The target is a thioredoxin family protein from Cohnella.

Target sequence: MEWEGGDWERLLAELTDGDLLYVYTPLCGTCALARRMLEIAEAMMPELRIRAANLNAMPGLAQRLRIESVPCLSLPDGESGERRSLYRFGSVVELTEAIRPS

Starting antibody Fv: VH: QVQLQESGPGLVKPSQTLSLTCSFSGFPSRVEYLSFGWIRQPSGKGLEWLAHIYSKRNIYYNPSLKSRLTISKDTSKNQVSLKITSVTAADTAVYFCARINQLIKIVRSWGQGTLVTVSS VL: DIQMTQSTSSLSASVGDRVTITCRASQSVSDELNWYQQKPGKAVKLLIYWASFLESGVPSRFSGSGSGTDYTLTISSLQQEDFATYFCQQSNSIPWTFGQGTKLEIK

Here is the predicted structure of the unmutated complex.
Amino acid sequence: MEWEGGDWERLLAELTDGDLLYVYTPLCGTCALARRMLEIAEAMMPELRIRAANLNAMPGLAQRLRIESVPCLSLPDGESGERRSLYRFGSVVELTEAIRPS
Amino acid sequence: QVQLQESGPGLVKPSQTLSLTCSFSGFPSRVEYLSFGWIRQPSGKGLEWLAHIYSKRNIYYNPSLKSRLTISKDTSKNQVSLKITSVTAADTAVYFCARINQLIKIVRSWGQGTLVTVSS
Amino acid sequence: DIQMTQSTSSLSASVGDRVTITCRASQSVSDELNWYQQKPGKAVKLLIYWASFLESGVPSRFSGSGSGTDYTLTISSLQQEDFATYFCQQSNSIPWTFGQGTKLEIK
Repeated sequence: MEWEGGDWERLLAELTDGDLLYVYTPLCGTCALARRMLEIAEAMMPELRIRAANLNAMPGLAQRLRIESVPCLSLPDGESGERRSLYRFGSVVELTEAIRPS
Repeated sequence: QVQLQESGPGLVKPSQTLSLTCSFSGFPSRVEYLSFGWIRQPSGKGLEWLAHIYSKRNIYYNPSLKSRLTISKDTSKNQVSLKITSVTAADTAVYFCARINQLIKIVRSWGQGTLVTVSS
Repeated sequence: DIQMTQSTSSLSASVGDRVTITCRASQSVSDELNWYQQKPGKAVKLLIYWASFLESGVPSRFSGSGSGTDYTLTISSLQQEDFATYFCQQSNSIPWTFGQGTKLEIK
């Protein structure tokens, strides 16, 4: 899950359009729960790829993906061609529904 | 093993519609989340980007050709198609299917290309 | 539309030479500039993305540099297999546009 292969430009280059990007900071109080929910979703959907990125180590990533706060799940958007940001982690069922293209 | 394979008519008469199909296989990700496109190269000339598609609501066309182009993706058949209406000799080219990474906006993978000749 | 100009259409060099191919955009492309290699009978291959990032599997003798409107592709020590046509391409704006290509011929 954790990205350790370099800067954020290489991270984005190695993702497919369908890969999910979980963005967090170490001092984020709700990020641990969000990560646990994403781990459950990944186990339920083995074709799903989730990569985790520490925003503090990646200057420019927030601007590139228009991330406003953490925890954040960046995921594909079937409508715009730009990535969509999910900030509310309600349930694993809601996460799996949000992942599907329309 | 990832593959992109173009299929086309070879020869098309002027004023007819050119139809191209690209079959893709071996991608590790769900094909609903993959972008595909078309690029052409007239003989001895440069490359021209034509269109690419992520979904039916996320389609980009070259504005100079937009009125003549239709791109579609059929995820159940693992195919992307392109139609060009009202063709002329200027549409004679090698047509490449491409896998697009829209996140970083690059042409990540190209097919071998298929030649289409527009001639009487 | 952003025009991409490769001022040299054909370039001759010997194995071992350092080769530089240039590309100029008609307006800034903000480092959204890619380089591709085309060989006869082969699929086109991505070499460099975002001006300077080497695509996985591409030999380290290839590098990219530049910013704004002026970009270069460099081959530090030319090999026999590098005989090809090289295209720059911008993805900053639709339509995505390519340079006309630079054919590299090995002496």

All structures and binding effects described here were computed, and none was measured.

## Round 1: H:Arg108

The first edit was H:arginine 108 to isoleucine, in CDR-H3 (H: and L: mark the antibody's heavy and light chains, each numbered sequentially; target residues have no prefix). The arginine had hydrogen-bonded to the backbone of Ala13.

The edit was predicted to diminish binding greatly, so the starting design remained the running best. The variant could not be placed reliably on the target. An isoleucine side chain cannot donate a hydrogen bond, though losing the positive charge may also have mattered.

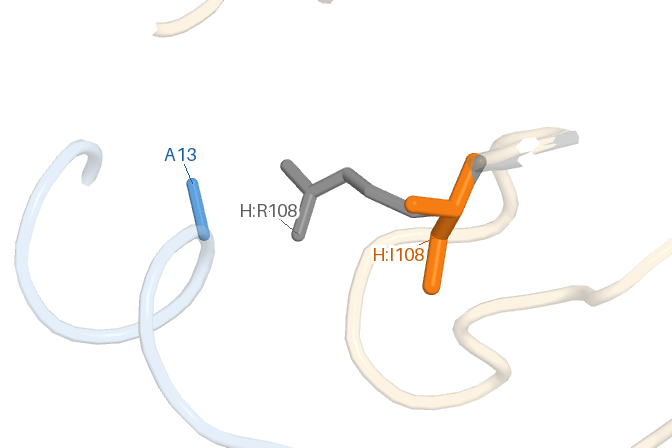
H:arginine 108 to isoleucine, overlaid on the earlier pose beside Ala13, with the old side chain gray, the new one orange and the target blue. Only one of the repeated predictions is pictured each time, with dashes for its possible hydrogen bonds; a bond that most other predictions lack is treated as absent in the text.

## Round 2: H:Ser35, H:Tyr54 and H:Arg57

This round combined H:serine 35 to proline in CDR-H1 with H:tyrosine 54 to histidine and H:arginine 57 to leucine in CDR-H2. The serine had hydrogen-bonded to Asp17, the tyrosine had rested against Gly78, and the arginine had formed a salt bridge with Glu79.

Predicted binding diminished sharply, and the edits were dropped. No dependable pose emerged. Proline lacks a hydroxyl and leucine a charge, so two polar links were probably lost, but no single edit could be blamed.

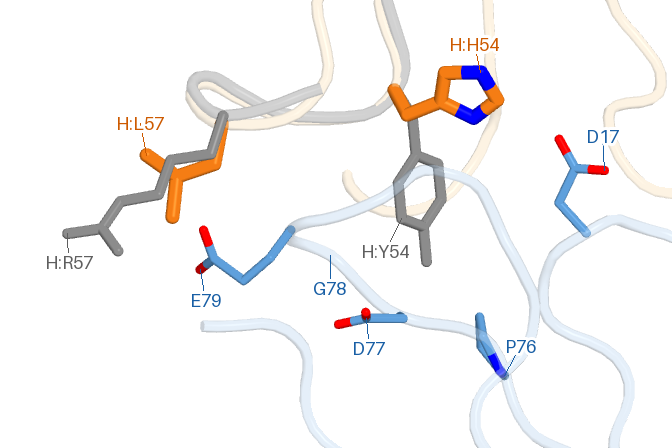
H:tyrosine 54 to histidine and H:arginine 57 to leucine, overlaid on the earlier pose near Gly78 and Glu79.

## Round 3: H:Tyr33, H:Leu34 and H:Asn58

The edits were H:tyrosine 33 to glutamine and H:leucine 34 to arginine in CDR-H1, plus H:asparagine 58 to serine in CDR-H2. The tyrosine had shared a backbone hydrogen bond with Gly18 and touched Gly18, Pro76 and Pro101, while the leucine had grazed Thr16 and Asp17. The asparagine had lain against Ser80 and Gly81, hydrogen-bonding to the Ser80 backbone.

Together they were predicted to diminish binding, and none was kept. The modelled complex was too uncertain to show why.

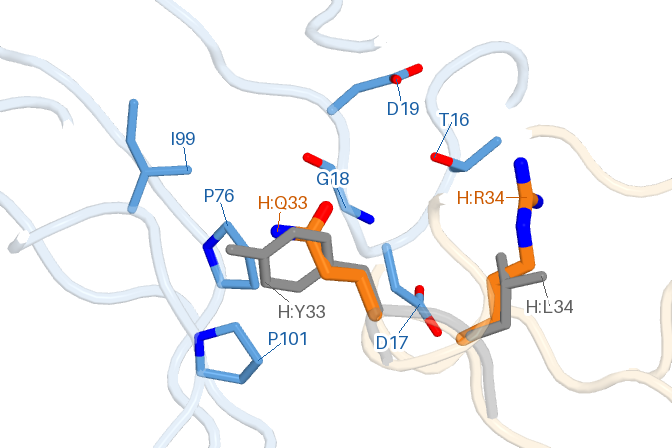
H:tyrosine 33 to glutamine and H:leucine 34 to arginine, overlaid on the earlier pose near Thr16, Asp17 and Gly18.

## Round 4: H:Tyr33, H:Ser55 and H:Gln102

Each heavy-chain CDR took one edit: H:tyrosine 33 to lysine, H:serine 55 to glycine and H:glutamine 102 to histidine. The tyrosine had met Gly18 and the two target prolines, the serine had brushed Gly78 and Glu79, and the glutamine's backbone had hydrogen-bonded to Asp17.

The combination was predicted to diminish binding severely and was set aside. Its placement was unresolved. Lost aromatic packing or a loop loosened by glycine could have contributed.

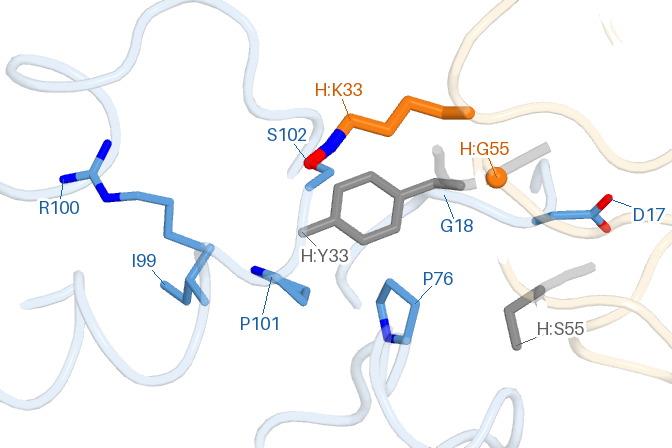
H:tyrosine 33 to lysine and H:serine 55 to glycine, with Gly18, Pro76 and Pro101.

## Round 5: H:Asn58

A single edit, H:asparagine 58 to glutamine, lengthened the side chain that had touched Gly81 and bonded to the Ser80 backbone.

Modelled binding was greatly diminished, leaving the start as the running best. There was no trustworthy pose to inspect. Since both residues carry an amide, the result suggested that reach mattered here: one extra methylene can push a hydrogen-bonding group past its partner.

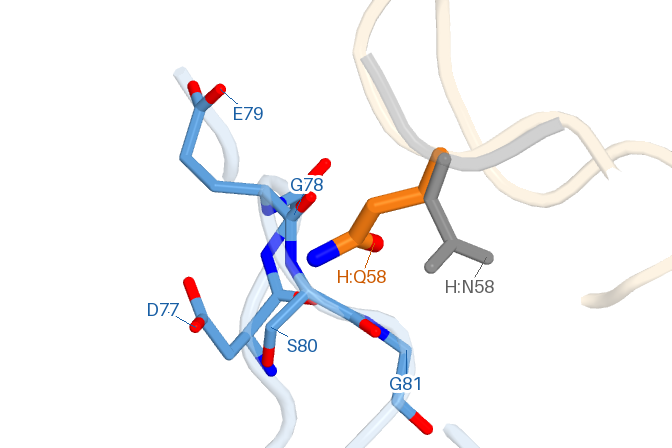
H:asparagine 58 to glutamine, overlaid on the earlier pose near Ser80 and Gly81.

## Round 6: L:Glu55

In CDR-L2, the edit was L:glutamate 55 to leucine. The glutamate had made no lasting contact with the target.

This was predicted to boost binding, and the variant became the running best. The leucine just reached Glu14. Elsewhere, H:Ile104 gained packing with Glu9 and L:Tyr49 with Arg10, while H:Arg108 lost its hydrogen bond to Ala13. Removing a negative charge near Glu14 may have eased repulsion, and leucine's shape may have helped its neighbours settle.

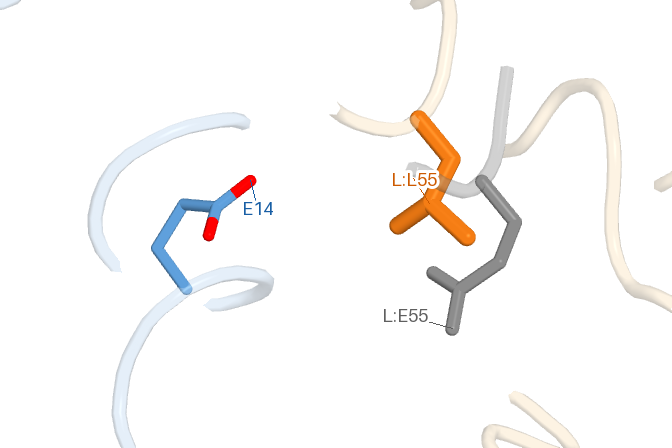
L:glutamate 55 to leucine, with Glu14.

## Round 7: L:Leu55

Next, L:leucine 55 to valine shortened the side chain that had grazed Glu14.

Valine was predicted to diminish binding, so leucine stayed. The new residue had no persistent target contact, and H:Arg30 lost its packing against Pro101. Valine is also uncharged and nonpolar, which suggested that leucine's length or shape counted too.

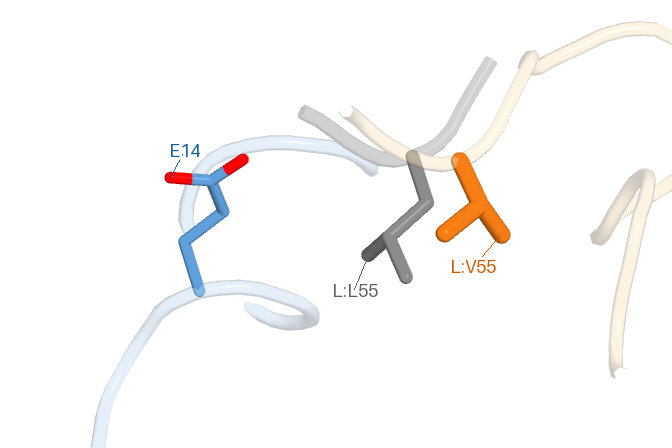
L:leucine 55 to valine, with Glu14.

## Round 8: L:Leu55 again

With L:leucine 55 to arginine, a positive side chain replaced the one lightly touching Glu14.

Predicted binding diminished, and the running best kept its leucine. The arginine found no steady partner, not even Glu14. H:Arg108 regained its bond to Ala13, but H:Lys105 came close to the likewise positive Arg64. Of the four residues tried here, leucine seemed to fit best, and a charge opposite to the target's was not enough.

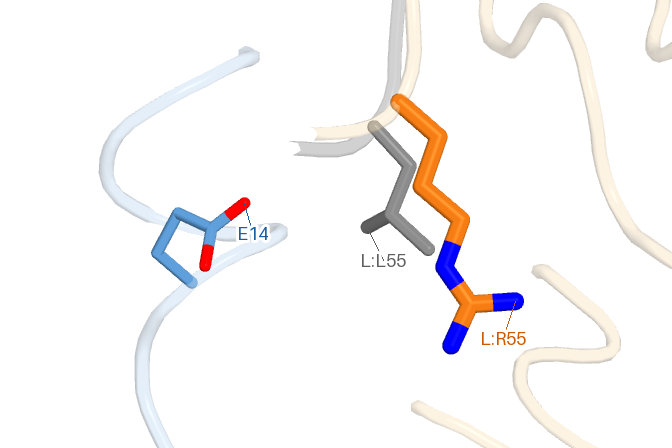
L:leucine 55 to arginine, with Glu14.

## Round 9: H:Ser29

The edit H:serine 29 to proline fell in CDR-H1. In the running best, the serine had only skimmed Thr16.

Proline boosted predicted binding and was carried forward alongside L:Leu55. It packed against Glu47, while neighbouring H:Arg30 left Pro101 to lie against Glu47 and Leu48 and hydrogen-bond to the Ile99 backbone. Proline restricts backbone rotation, so it may have favored a loop shape suited to this surface.

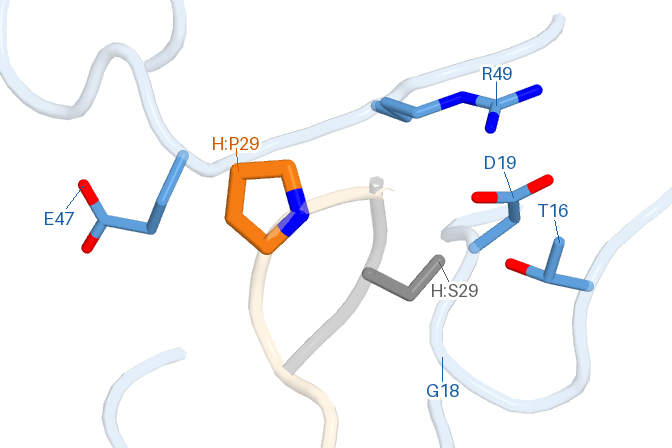
H:serine 29 to proline, with Thr16 and Glu47.

## Round 10: H:Ile104, L:Phe53 and L:Ile94

Three edits came together: H:isoleucine 104 to valine in CDR-H3, L:phenylalanine 53 to valine in CDR-L2 and L:isoleucine 94 to asparagine in CDR-L3. H:Ile104 had touched Glu9, Leu12 and Ala13 on a target helix, and L:Phe53 had touched Asp7, Glu9 and Arg10. L:Ile94 had lacked a regular partner.

The trio was predicted to boost binding, and all three entered the running best. H:Val104 retained contact with Leu12 and L:Val53 with Glu9, while L:Asn94 hydrogen-bonded to Glu82. The antibody shifted, gaining hydrogen bonds from the H:Tyr33 backbone to Gly18 and from H:His52 to Gly81, plus packing between H:Ser35 and Asp17. The previous round's packing against Glu47 and Leu48 was lost. Smaller side chains at the helix and a new polar link may have let the antibody reseat, although the edits' contributions could not be separated.

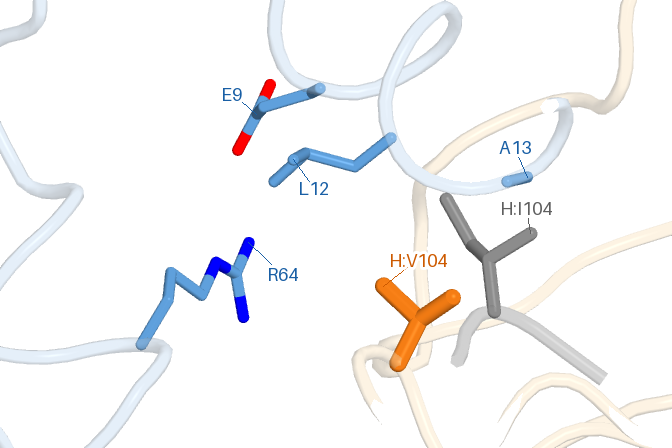
H:isoleucine 104 to valine, with Glu9, Leu12 and Ala13.

## Round 11: H:Ser35

The edit was H:serine 35 to aspartate. The serine had sat against Asp17 and hydrogen-bonded to it.

Aspartate was predicted to diminish binding steeply, so serine was retained. The new carboxylate lay near that of Asp17, and the pose moved. Despite some new packing, the bonds from H:Tyr33 to Gly18 and H:His52 to Gly81 disappeared. Trading a hydrogen bond for charge repulsion was the likely cause.

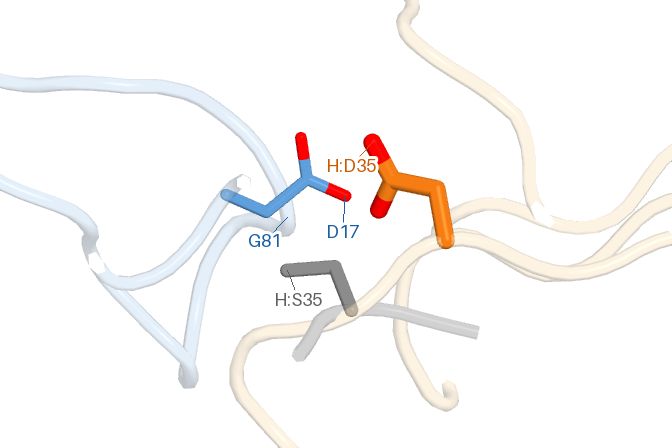
H:serine 35 to aspartate, with Asp17 and Gly81.

## Round 12: H:Tyr33, H:Tyr60 and H:Gln102

This variant carried H:tyrosine 33 to alanine, H:tyrosine 60 to threonine and H:glutamine 102 to histidine. H:Tyr33 had touched Gly18 and Glu47, and H:Tyr60, in CDR-H2, had leaned on Ser80. H:Gln102 had contacted Asp17, Glu82 and Arg83.

Computed binding diminished heavily, and the running best stood. No credible pose was obtained. Removing two aromatic rings plausibly cost packing, but the histidine could also have been responsible.

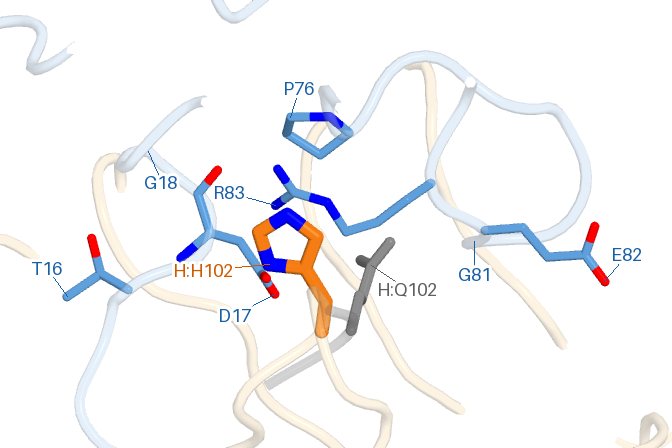
H:glutamine 102 to histidine, overlaid on the earlier pose near Asp17, Glu82 and Arg83.

## Round 13: H:Tyr54

The edit H:tyrosine 54 to glutamine replaced a ring that by now lay against Asp17, Gly18, Pro76 and Pro101.

It was predicted to diminish binding by a wide margin and was not kept. Glutamine held no stable target contact. The backbone bonds from H:Tyr33 to Gly18 and H:Ile59 to Gly81 also vanished, as did the packing of H:Ser35 against Asp17. A flexible amide probably could not replace the ring's broad face.

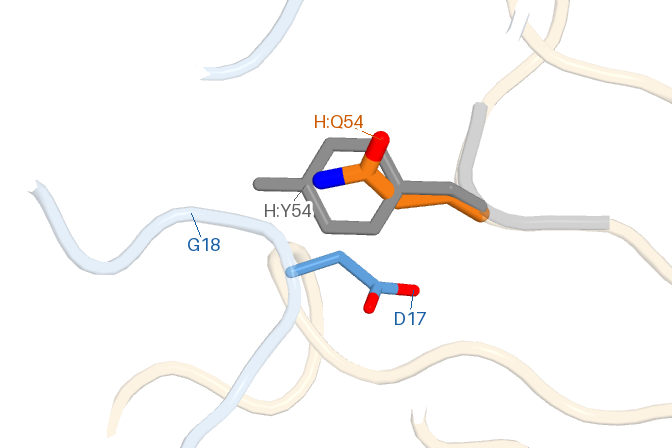
H:tyrosine 54 to glutamine near Asp17 and Gly18, with the earlier antibody overlaid on the new pose.

## Round 14: H:Tyr54 again

The same ring, with its four target neighbours, was exchanged through H:tyrosine 54 to arginine.

Here too predicted binding was greatly diminished, and tyrosine remained. Arginine reached Asp17 and Pro76 but not Gly18 or Pro101. H:Tyr60 picked up contacts with Gly81 as H:His52 lost them. Both replacements pointed to a need for aromatic shape, which even a positive charge beside Asp17 did not make up for.

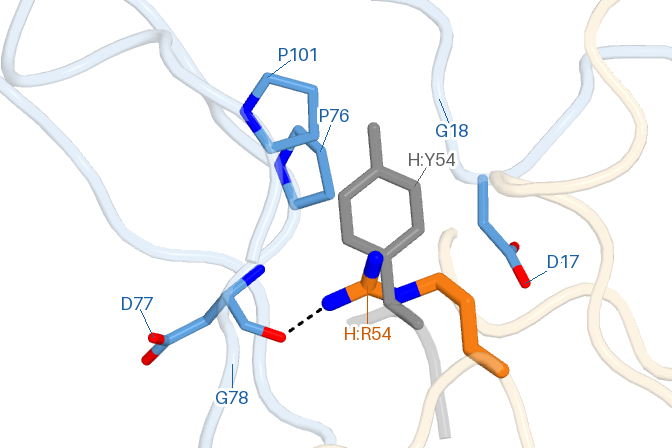
H:tyrosine 54 to arginine, with Asp17, Gly18, Pro76 and Pro101.

## Round 15: H:Tyr33, H:Gln102 and L:Trp50

The edits were H:tyrosine 33 to glutamine, H:glutamine 102 to tyrosine and, in CDR-L2, L:tryptophan 50 to threonine. H:Tyr33 had met Gly18 and Glu47, and H:Gln102 had met Asp17, Glu82 and Arg83. The tryptophan had spanned Trp8, Glu9, Leu12, Arg64 and Leu65.

The set was predicted to diminish binding and was discarded. Both heavy-chain positions kept their backbone hydrogen bonds, and H:Tyr102 added a bond to Gly81. L:Thr50 hydrogen-bonded to Arg64 but packed only against Glu9, while H:Leu103 lost touch with Leu21 and Leu65. Reduced nonpolar packing may have outweighed the new bonds, though no edit was tested alone.

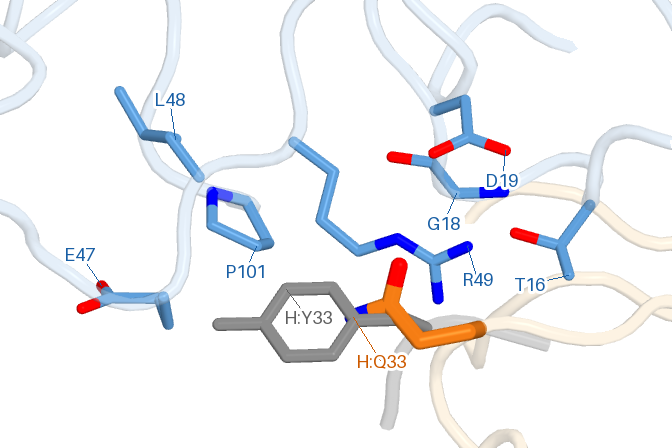
H:tyrosine 33 to glutamine, with Gly18 and Glu47.

## The overall best design

The design from round 10 ranked highest, with predicted binding greatly boosted over the start. It carried H:serine 29 to proline, H:isoleucine 104 to valine, L:phenylalanine 53 to valine, L:glutamate 55 to leucine and L:isoleucine 94 to asparagine.

Final sequences: VH: QVQLQESGPGLVKPSQTLSLTCSFSGFPPRVEYLSFGWIRQPSGKGLEWLAHIYSKRNIYYNPSLKSRLTISKDTSKNQVSLKITSVTAADTAVYFCARINQLVKIVRSWGQGTLVTVSS VL: DIQMTQSTSSLSASVGDRVTITCRASQSVSDELNWYQQKPGKAVKLLIYWASVLLSGVPSRFSGSGSGTDYTLTISSLQQEDFATYFCQQSNSNPWTFGQGTKLEIK

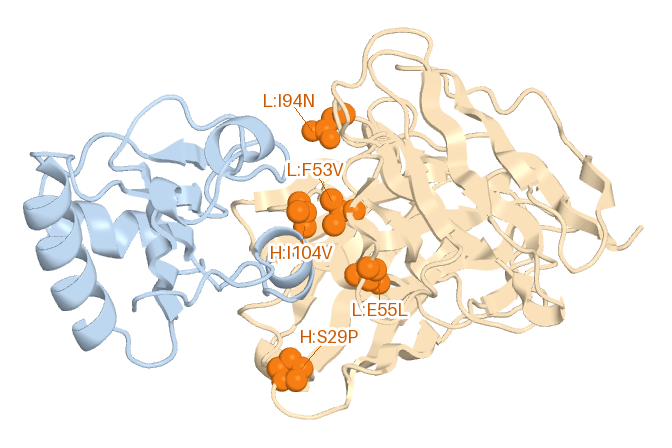
The final complex, with the target pale blue, the antibody pale orange and side chains that differ from the start as orange spheres.

## What the predictions favored

Around Asp17 and Gly18, the predictions favored a small hydrogen-bond donor at H:35 and an aromatic ring at H:54. They also preferred the short amide of H:Asn58 by the Gly81 loop and arginine at H:108, which in the final model bonded to Ala13 and formed a salt bridge with Glu14. Support for H:Tyr33 and H:Gln102 came only from combined edits.

Against the target's helices, L:Trp50 and H:Leu103 supplied broad nonpolar packing. At the margins, leucine was favored at L:55 and proline at H:29. Valines at H:104 and L:53 and asparagine at L:94 were favored as a group.

The predictions argued against a negative charge facing Asp17, a flexible polar replacement for H:Tyr54, a longer amide at H:58 and isoleucine at H:108. At L:55, they disfavored both the charged residues and the shorter valine.